Client: A phenylalanine sits among the helices of this site, with aliphatic side chains, serines and glycines for company. The target is a STAS domain-containing protein from Sporosarcina, and the binder is a nanobody.

Target sequence: MAGIEILDNGILIVTLRGELDNHQANQIRTHISTSIFTGQVRAIIWNLEGLGFMDSAGIGLILGRMRDLVPSNGETLILNPTPTMEKIFNFSGLGSTIRHCTVDKAIGEIGGVLHEQ

Starting nanobody: QVQLQESGGGLVQAGGSLRLSCAASGNINSNIYVGWYRQAPGKEREFVAGILVDETLYADSVKGRFTISRDNAKNTVYLQMNSLKPEDTAVYYCAAFDIRTGDQYWGQGTQVTVSS

Predicted structure:
Amino acid sequence: MAGIEILDNGILIVTLRGELDNHQANQIRTHISTSIFTGQVRAIIWNLEGLGFMDSAGIGLILGRMRDLVPSNGETLILNPTPTMEKIFNFSGLGSTIRHCTVDKAIGEIGGVLHEQ
Amino acid sequence: QVQLQESGGGLVQAGGSLRLSCAASGNINSNIYVGWYRQAPGKEREFVAGILVDETLYADSVKGRFTISRDNAKNTVYLQMNSLKPEDTAVYYCAAFDIRTGDQYWGQGTQVTVSS
């Protein structure tokens, strides 16, 4: 399903697996949005490696949380989308957020960016 | 298949406003992402704004000035453009993406010209 882990440096790792229904997406949305608005989260890594299909609920979850991060200049990385998902993200103007790498490498990349802020 | 027709472009003075419309022939349901893109002469096409269900996204260059919205009854997506600048001069394209099939549909574009 979904795994959520927040690191001490404010990086949130969201792992999506299988399929994500609207109910699960709404629960995740509320939790992440609250963490952003209270200042607990400064960056999100979306790990999509285990996700075979993404519908409008999943895409909306990601888009909305990227929007929530804008006031704090927060960073987003989207890891290992399928080619179909990558097309969706590129079409939405999010191509620069895509990485094909491990979660650990993504953490290192964002950690460097957050330190420079 | 979705067919898209843009309207509302034209010539406007800097600081002015325009509202672009994107009328769709097919139903814009919860699986259809609709976006506005623009292309100035000699430049690459760039993302402006997008909407999927209730979620919106804006390019940094237009945040606070442009608003994307949807009227489901009219099967139409709008781009309200306020505080226009000469840099906003471009052909504006409406596009739809079916997130289930990966199919993309593009309008033919509408010219927006912002004079100083």

Numbering is sequential along each chain and follows no antibody scheme. What does Ile99→Asn in the binder's CDR3 do?

Consultant: All the structures and outcomes here come from computation, not measurement. With this substitution, predicted affinity falls. Neither the starting nanobody nor the variant can be placed reliably on the target, so contacts cannot explain the result. Ile99 stays.

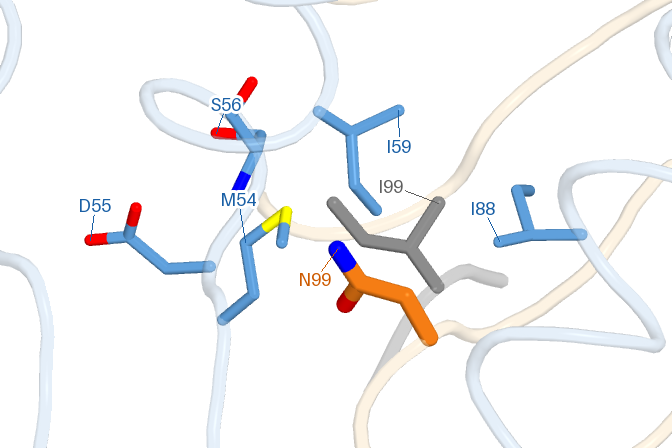
Ile99→Asn is shown with the old side chain in gray, the new one in orange and target residues, including Asp55, Ser56, Ile59 and Ile88, in blue. The close-ups each come from a single predicted structure, whose polar contacts are dashed; a bond that most other predictions lack is treated as absent in the text.

Client: What about Gly102→Leu, also in CDR3?

Consultant: Predicted affinity rises. The model now settles on a definite binding position, with Leu102 against the target's Thr84 and Ile88. Glycine has no side chain to offer this helix, so leucine probably supplies a missing nonpolar anchor. This variant becomes the parent sequence, on which the next step builds.

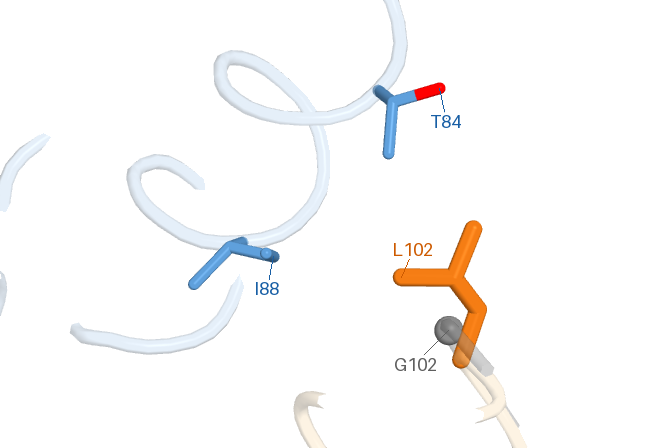
Gly102→Leu is shown with the target's Thr84 and Ile88.

Client: How does Leu57→Asp in CDR2 fare?

Consultant: The modelled interface deteriorates sharply. Leu57 lies against the target's Leu63, Gly93 and Leu94, whereas the aspartate variant has no dependable placement. A negative charge is probably costly to bury in that uncharged patch. The parent sequence stands.

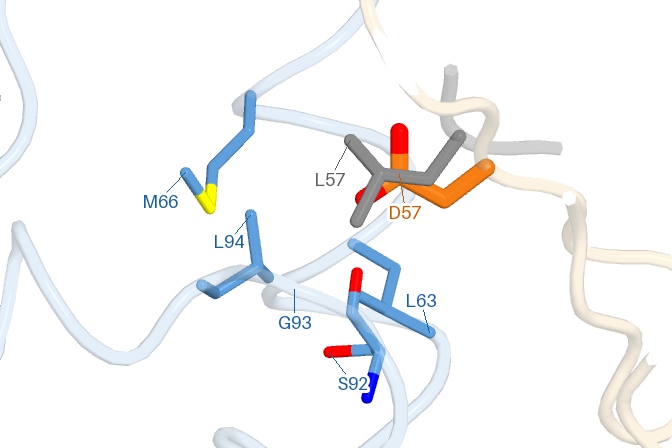
Leu57→Asp appears beside the target's Leu63, Ser92, Gly93 and Leu94.

Client: And Tyr33→Met/Phe97→Leu, in CDR1 and CDR3?

Consultant: The pair is computed to be favorable, and both are carried forward. Met33 keeps tyrosine's contacts with the target's Phe91 and Ser92 but gives up a hydrogen bond to the Ser92 backbone. Leu97, like the phenylalanine before it, meets the target's Ile88 and Phe91. Elsewhere, binder Leu57 gains target Ser92 and binder Leu102 gains target Lys87, while binder Gln104 eases away from Phe91. The loops may be seating better, but this step cannot credit either substitution alone.

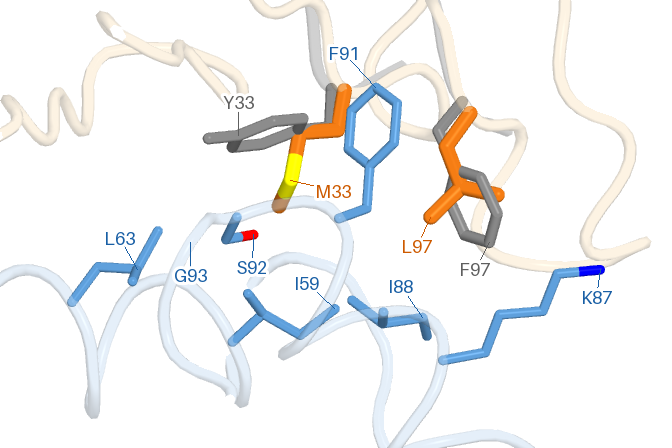
Tyr33→Met/Phe97→Leu is shown with target residues including Lys87, Ile88, Phe91 and Ser92.

Client: What follows from Leu97→Gln?

Consultant: Predicted affinity is lower, so leucine remains. Glutamine still reaches the target's Phe91 but loses Ile88, and binder Leu57 loses target Ser92. A polar amide seems a poorer partner for two hydrophobic side chains.

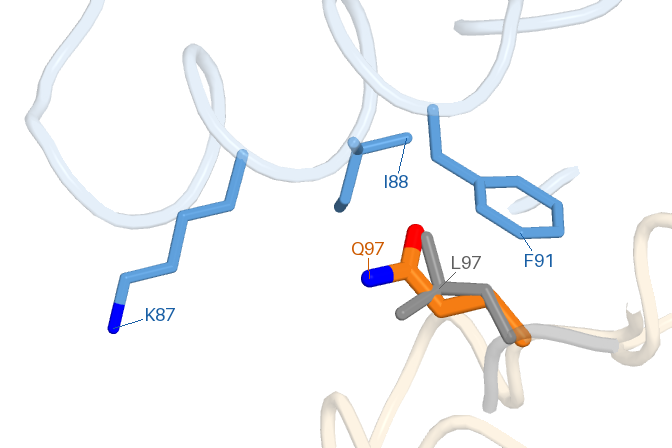
Leu97→Gln is drawn with the target's Lys87, Ile88 and Phe91.

Client: And Leu97→Lys?

Consultant: The predicted effect is negative, and the parent sequence is unchanged. Lysine keeps the target's Ile88 and Phe91 and adds Lys87. Meanwhile binder Gln104 regains Phe91, and binder Leu102 loses Lys87. Placing a positive charge beside hydrophobic residues and another lysine probably costs more than the added contact returns.

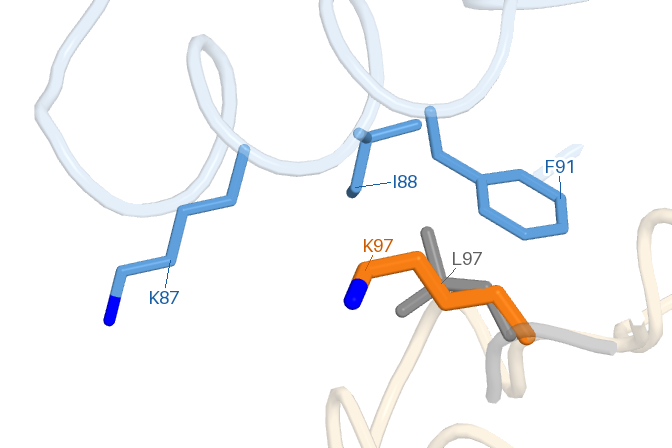
Leu97→Lys is drawn with the target's Lys87, Ile88 and Phe91.

Client: What does Leu97→Thr do?

Consultant: Predicted affinity falls steeply, and leucine is kept. The model can no longer position the nanobody with confidence. Threonine is shorter, more polar and branched close to the backbone, so it may fail to span the target's Ile88 and Phe91 as leucine does.

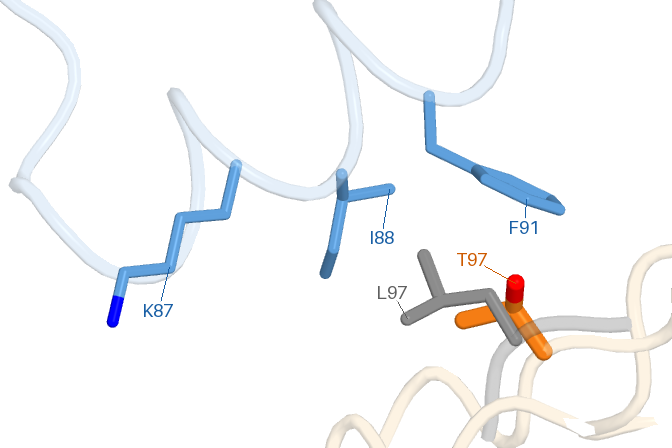
Leu97→Thr is drawn with the target's Lys87, Ile88 and Phe91.

Client: How about Leu52→Met/Ala95→Asp, in CDR2 and CDR3?

Consultant: This step is computed to be strongly unfavorable, and neither substitution is retained. In the parent sequence, Leu52 rests on the target's Ser56 and Ile59, and Ala95 on its Phe91. The variant has no reliable binding position. A carboxylate beside the aromatic ring is a plausible cause, but methionine's share cannot be separated out.

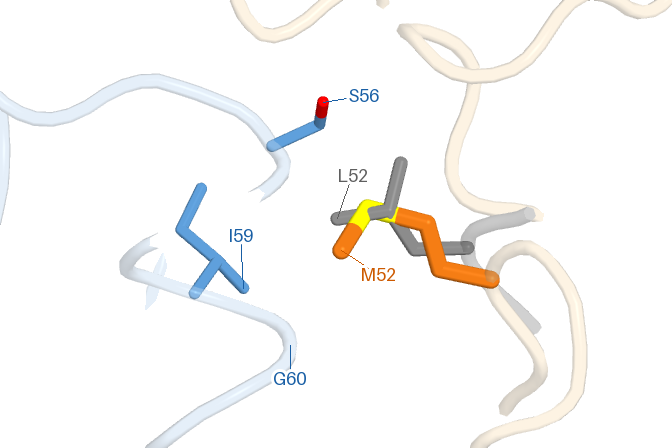
Leu52→Met is shown with the target's Ser56, Ile59 and Gly60.

Client: What happens with Gln104→Trp in CDR3?

Consultant: Predicted affinity is much lower. Gln104 only grazes the target's Phe91, and with tryptophan the arrangement of the complex becomes uncertain. There may be too little room for so large a ring, though no trustworthy contacts confirm that. Glutamine stays.

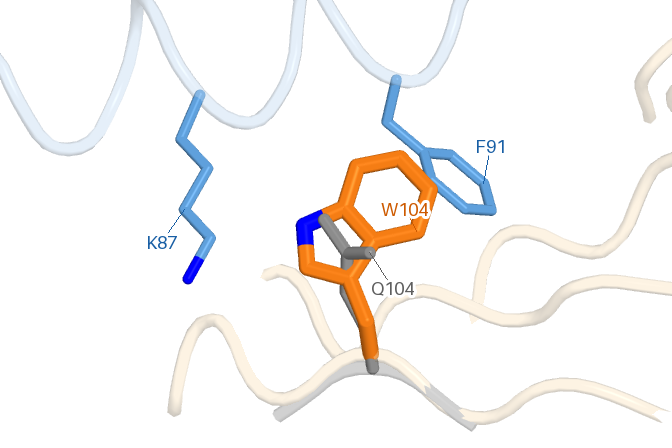
Gln104→Trp is shown with the variant laid onto the earlier design's pose, beside the target's Lys87 and Phe91.

Client: And Ile99→Tyr?

Consultant: The predicted effect is strongly negative. Ile99 contacts the target's Asp55, Ser56, Ile59 and Ile88. Tyrosine keeps all but Asp55 and forms a hydrogen bond to target Ser92. Other gains include a hydrogen bond from binder Asn31 to target Ser56, but the binder's Met33, Glu55 and Leu57 lose the target's Phe91, Gly60 and Ser92, respectively. The larger ring appears to shift the packing across the interface, and new hydrogen bonds do not make up for it. Isoleucine is retained.

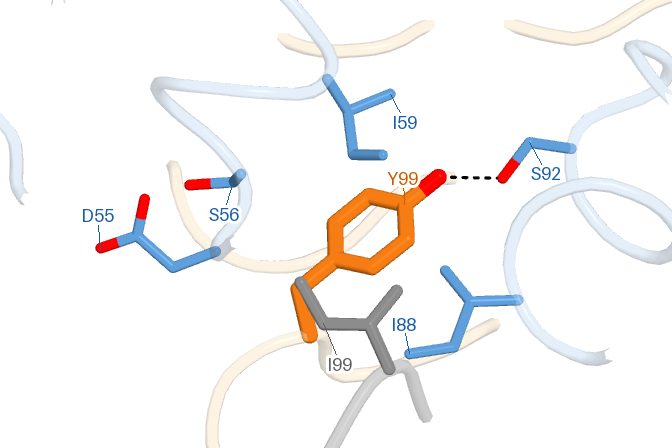
Ile99→Tyr appears among the target's Asp55, Ser56, Ile59, Ile88 and Ser92.

Client: What about Glu55→Asp in the binder's CDR2?

Consultant: Predicted affinity is essentially unchanged, and the parent sequence keeps glutamate. Both side chains lie against the target's Gly60 and Leu63, but the shorter aspartate loses the salt bridge to its Arg67. That suggests the direct bridge adds little, at least while the charge and packing remain.

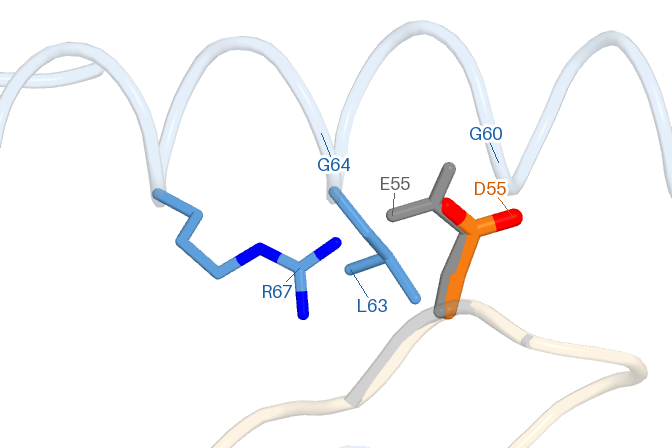
Glu55→Asp is shown with the target's Gly60, Leu63, Gly64 and Arg67.

Client: How does Leu97→Tyr fare?

Consultant: The modelled interface deteriorates greatly, so Leu97 stays. Its contacts with the target's Ile88 and Phe91 give way to a complex with no clear orientation. Phenylalanine was accommodated here in an earlier parent sequence, so the hydroxyl, through its polarity or added length, may matter more than the ring.

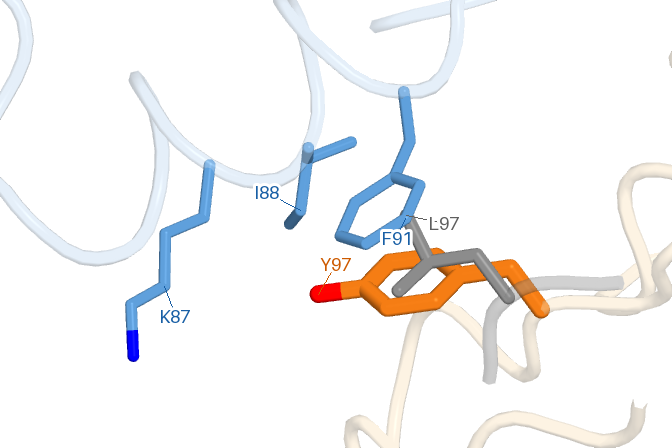
Leu97→Tyr is drawn with the target's Lys87, Ile88 and Phe91.

Client: What does Leu57→Asn do?

Consultant: Predicted affinity is higher, and Asn57 joins the parent sequence. Before this step, leucine touches the target's Ser92 and Leu94. Asparagine instead rests on Leu63 and makes a hydrogen bond to the Ser92 backbone. Aspartate is similar in size yet fared far worse on an earlier parent sequence, which suggests that this spot accepts polarity but not negative charge. The neutral amide can also donate a hydrogen bond, which a carboxylate cannot.

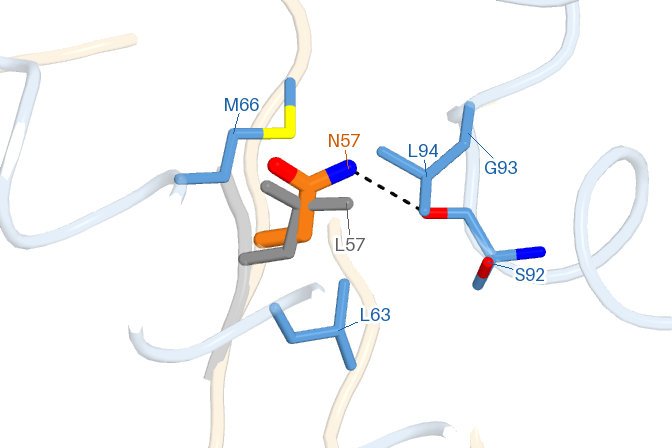
Leu57→Asn appears beside the target's Leu63, Ser92, Gly93 and Leu94.

Client: And Leu52→Thr?

Consultant: Predicted affinity falls a long way. Leucine sits against the target's Ser56 and Ile59, while threonine only brushes Ile59 and Leu63. Binder Ile99 also loses Ile59, though it picks up target Asp55. The shorter side chain seems to leave Ile59 poorly covered, and Leu52 is kept.

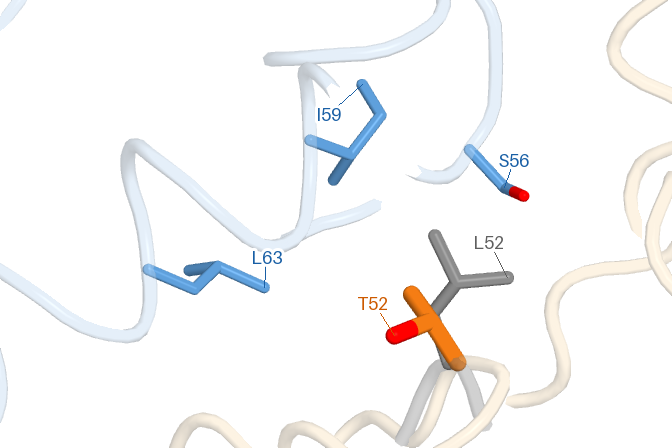
Leu52→Thr is shown with the target's Ser56, Ile59 and Leu63.

Client: What comes of Ala95→Arg?

Consultant: It is computed to be highly unfavorable, so alanine remains. Arginine contacts the target's Phe91 as alanine does, but the binder's framework residue Tyr37 loses its packing against that ring. A long, charged side chain probably disrupts a pocket that a methyl group leaves open.

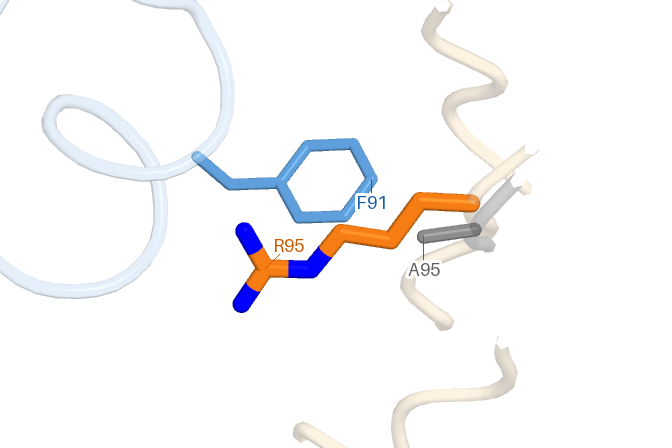
Ala95→Arg is shown beside the target's Phe91.

Client: How about Glu55→Ile in the binder?

Consultant: The predicted effect is negative, and glutamate stays. Isoleucine keeps the target's Leu63 but loses both Gly60 and the salt bridge to Arg67. Aspartate lost that bridge without evident cost, so the likelier causes are the missing Gly60 contact or the absence of negative charge near Arg67.

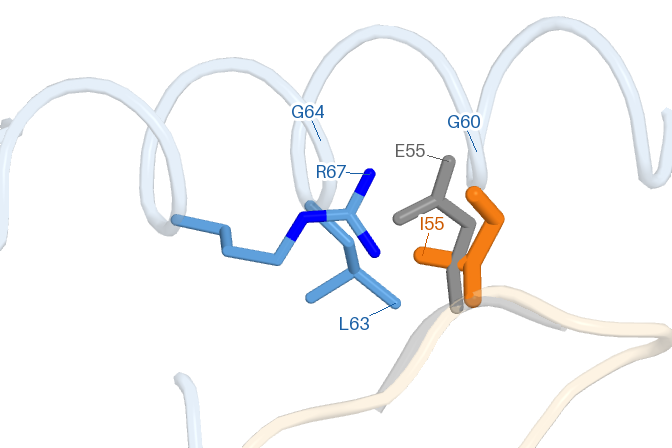
Glu55→Ile is shown with the target's Gly60, Leu63, Gly64 and Arg67.

Client: And Met33→Tyr in CDR1?

Consultant: The modelled interface improves, and tyrosine is carried forward. Both residues contact the target's Phe91 and Ser92, and the earlier backbone hydrogen bond does not reappear, so the contacts do not explain the gain. An aromatic ring may simply fit Phe91 better. This reversal hints that Phe97→Leu drove the earlier paired gain, although binder position 57 has changed since then.

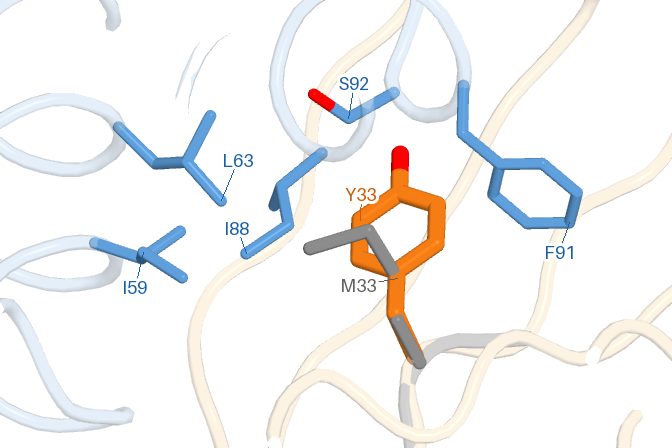
Met33→Tyr is shown with target residues including Ile88, Phe91 and Ser92.

Client: Which design comes out best overall?

Consultant: The one carrying Leu57→Asn/Phe97→Leu/Gly102→Leu relative to the start. Its predicted affinity is far higher, and its interface is modelled with confidence.

Final nanobody: QVQLQESGGGLVQAGGSLRLSCAASGNINSNIYVGWYRQAPGKEREFVAGILVDETNYADSVKGRFTISRDNAKNTVYLQMNSLKPEDTAVYYCAALDIRTLDQYWGQGTQVTVSS

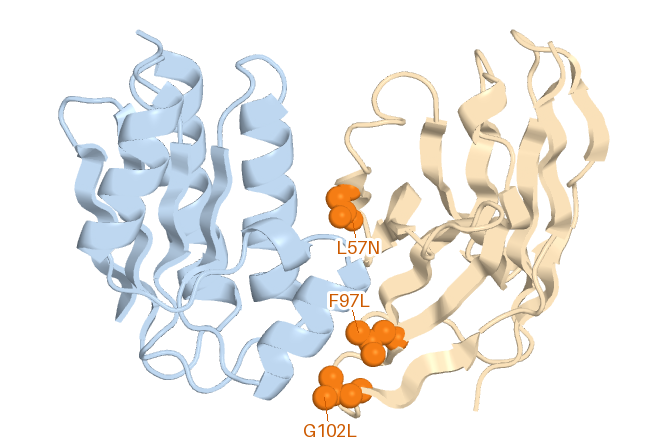
The whole final complex is shown with the target in pale blue, the binder in pale orange and the side chains that differ from the start as orange spheres.

Client: So what does this target want from a binder?

Consultant: The predictions favor a largely nonpolar pocket around the target's Phe91, formed by the binder's Tyr33, Ala95, Leu97 and Gln104 with framework Tyr37 and Trp106. Tyr37 also makes a hydrogen bond to the Phe91 backbone, and framework Phe47 covers the target's Ser92 and Gly93. In this pocket they prefer an aromatic ring at 33, a small side chain at 95 and leucine at 97.

Beside it, they favor aliphatic binder residues: Leu52 and Ile99 over the target's Ser56 and Ile59, and Leu102 over its Thr84, Lys87 and Ile88. Polar groups suit particular spots, with a neutral amide at binder position 57 reaching the target's Ser92 backbone and either acidic residue at binder position 55.

They disfavor polar or charged side chains at 97, asparagine or tyrosine at 99, threonine at 52, isoleucine at 55, aspartate at 57, arginine at 95 and tryptophan at 104. Extra contacts are not expected to help when they disturb the hydrophobic packing on the target's Ile59, Ile88 and Phe91.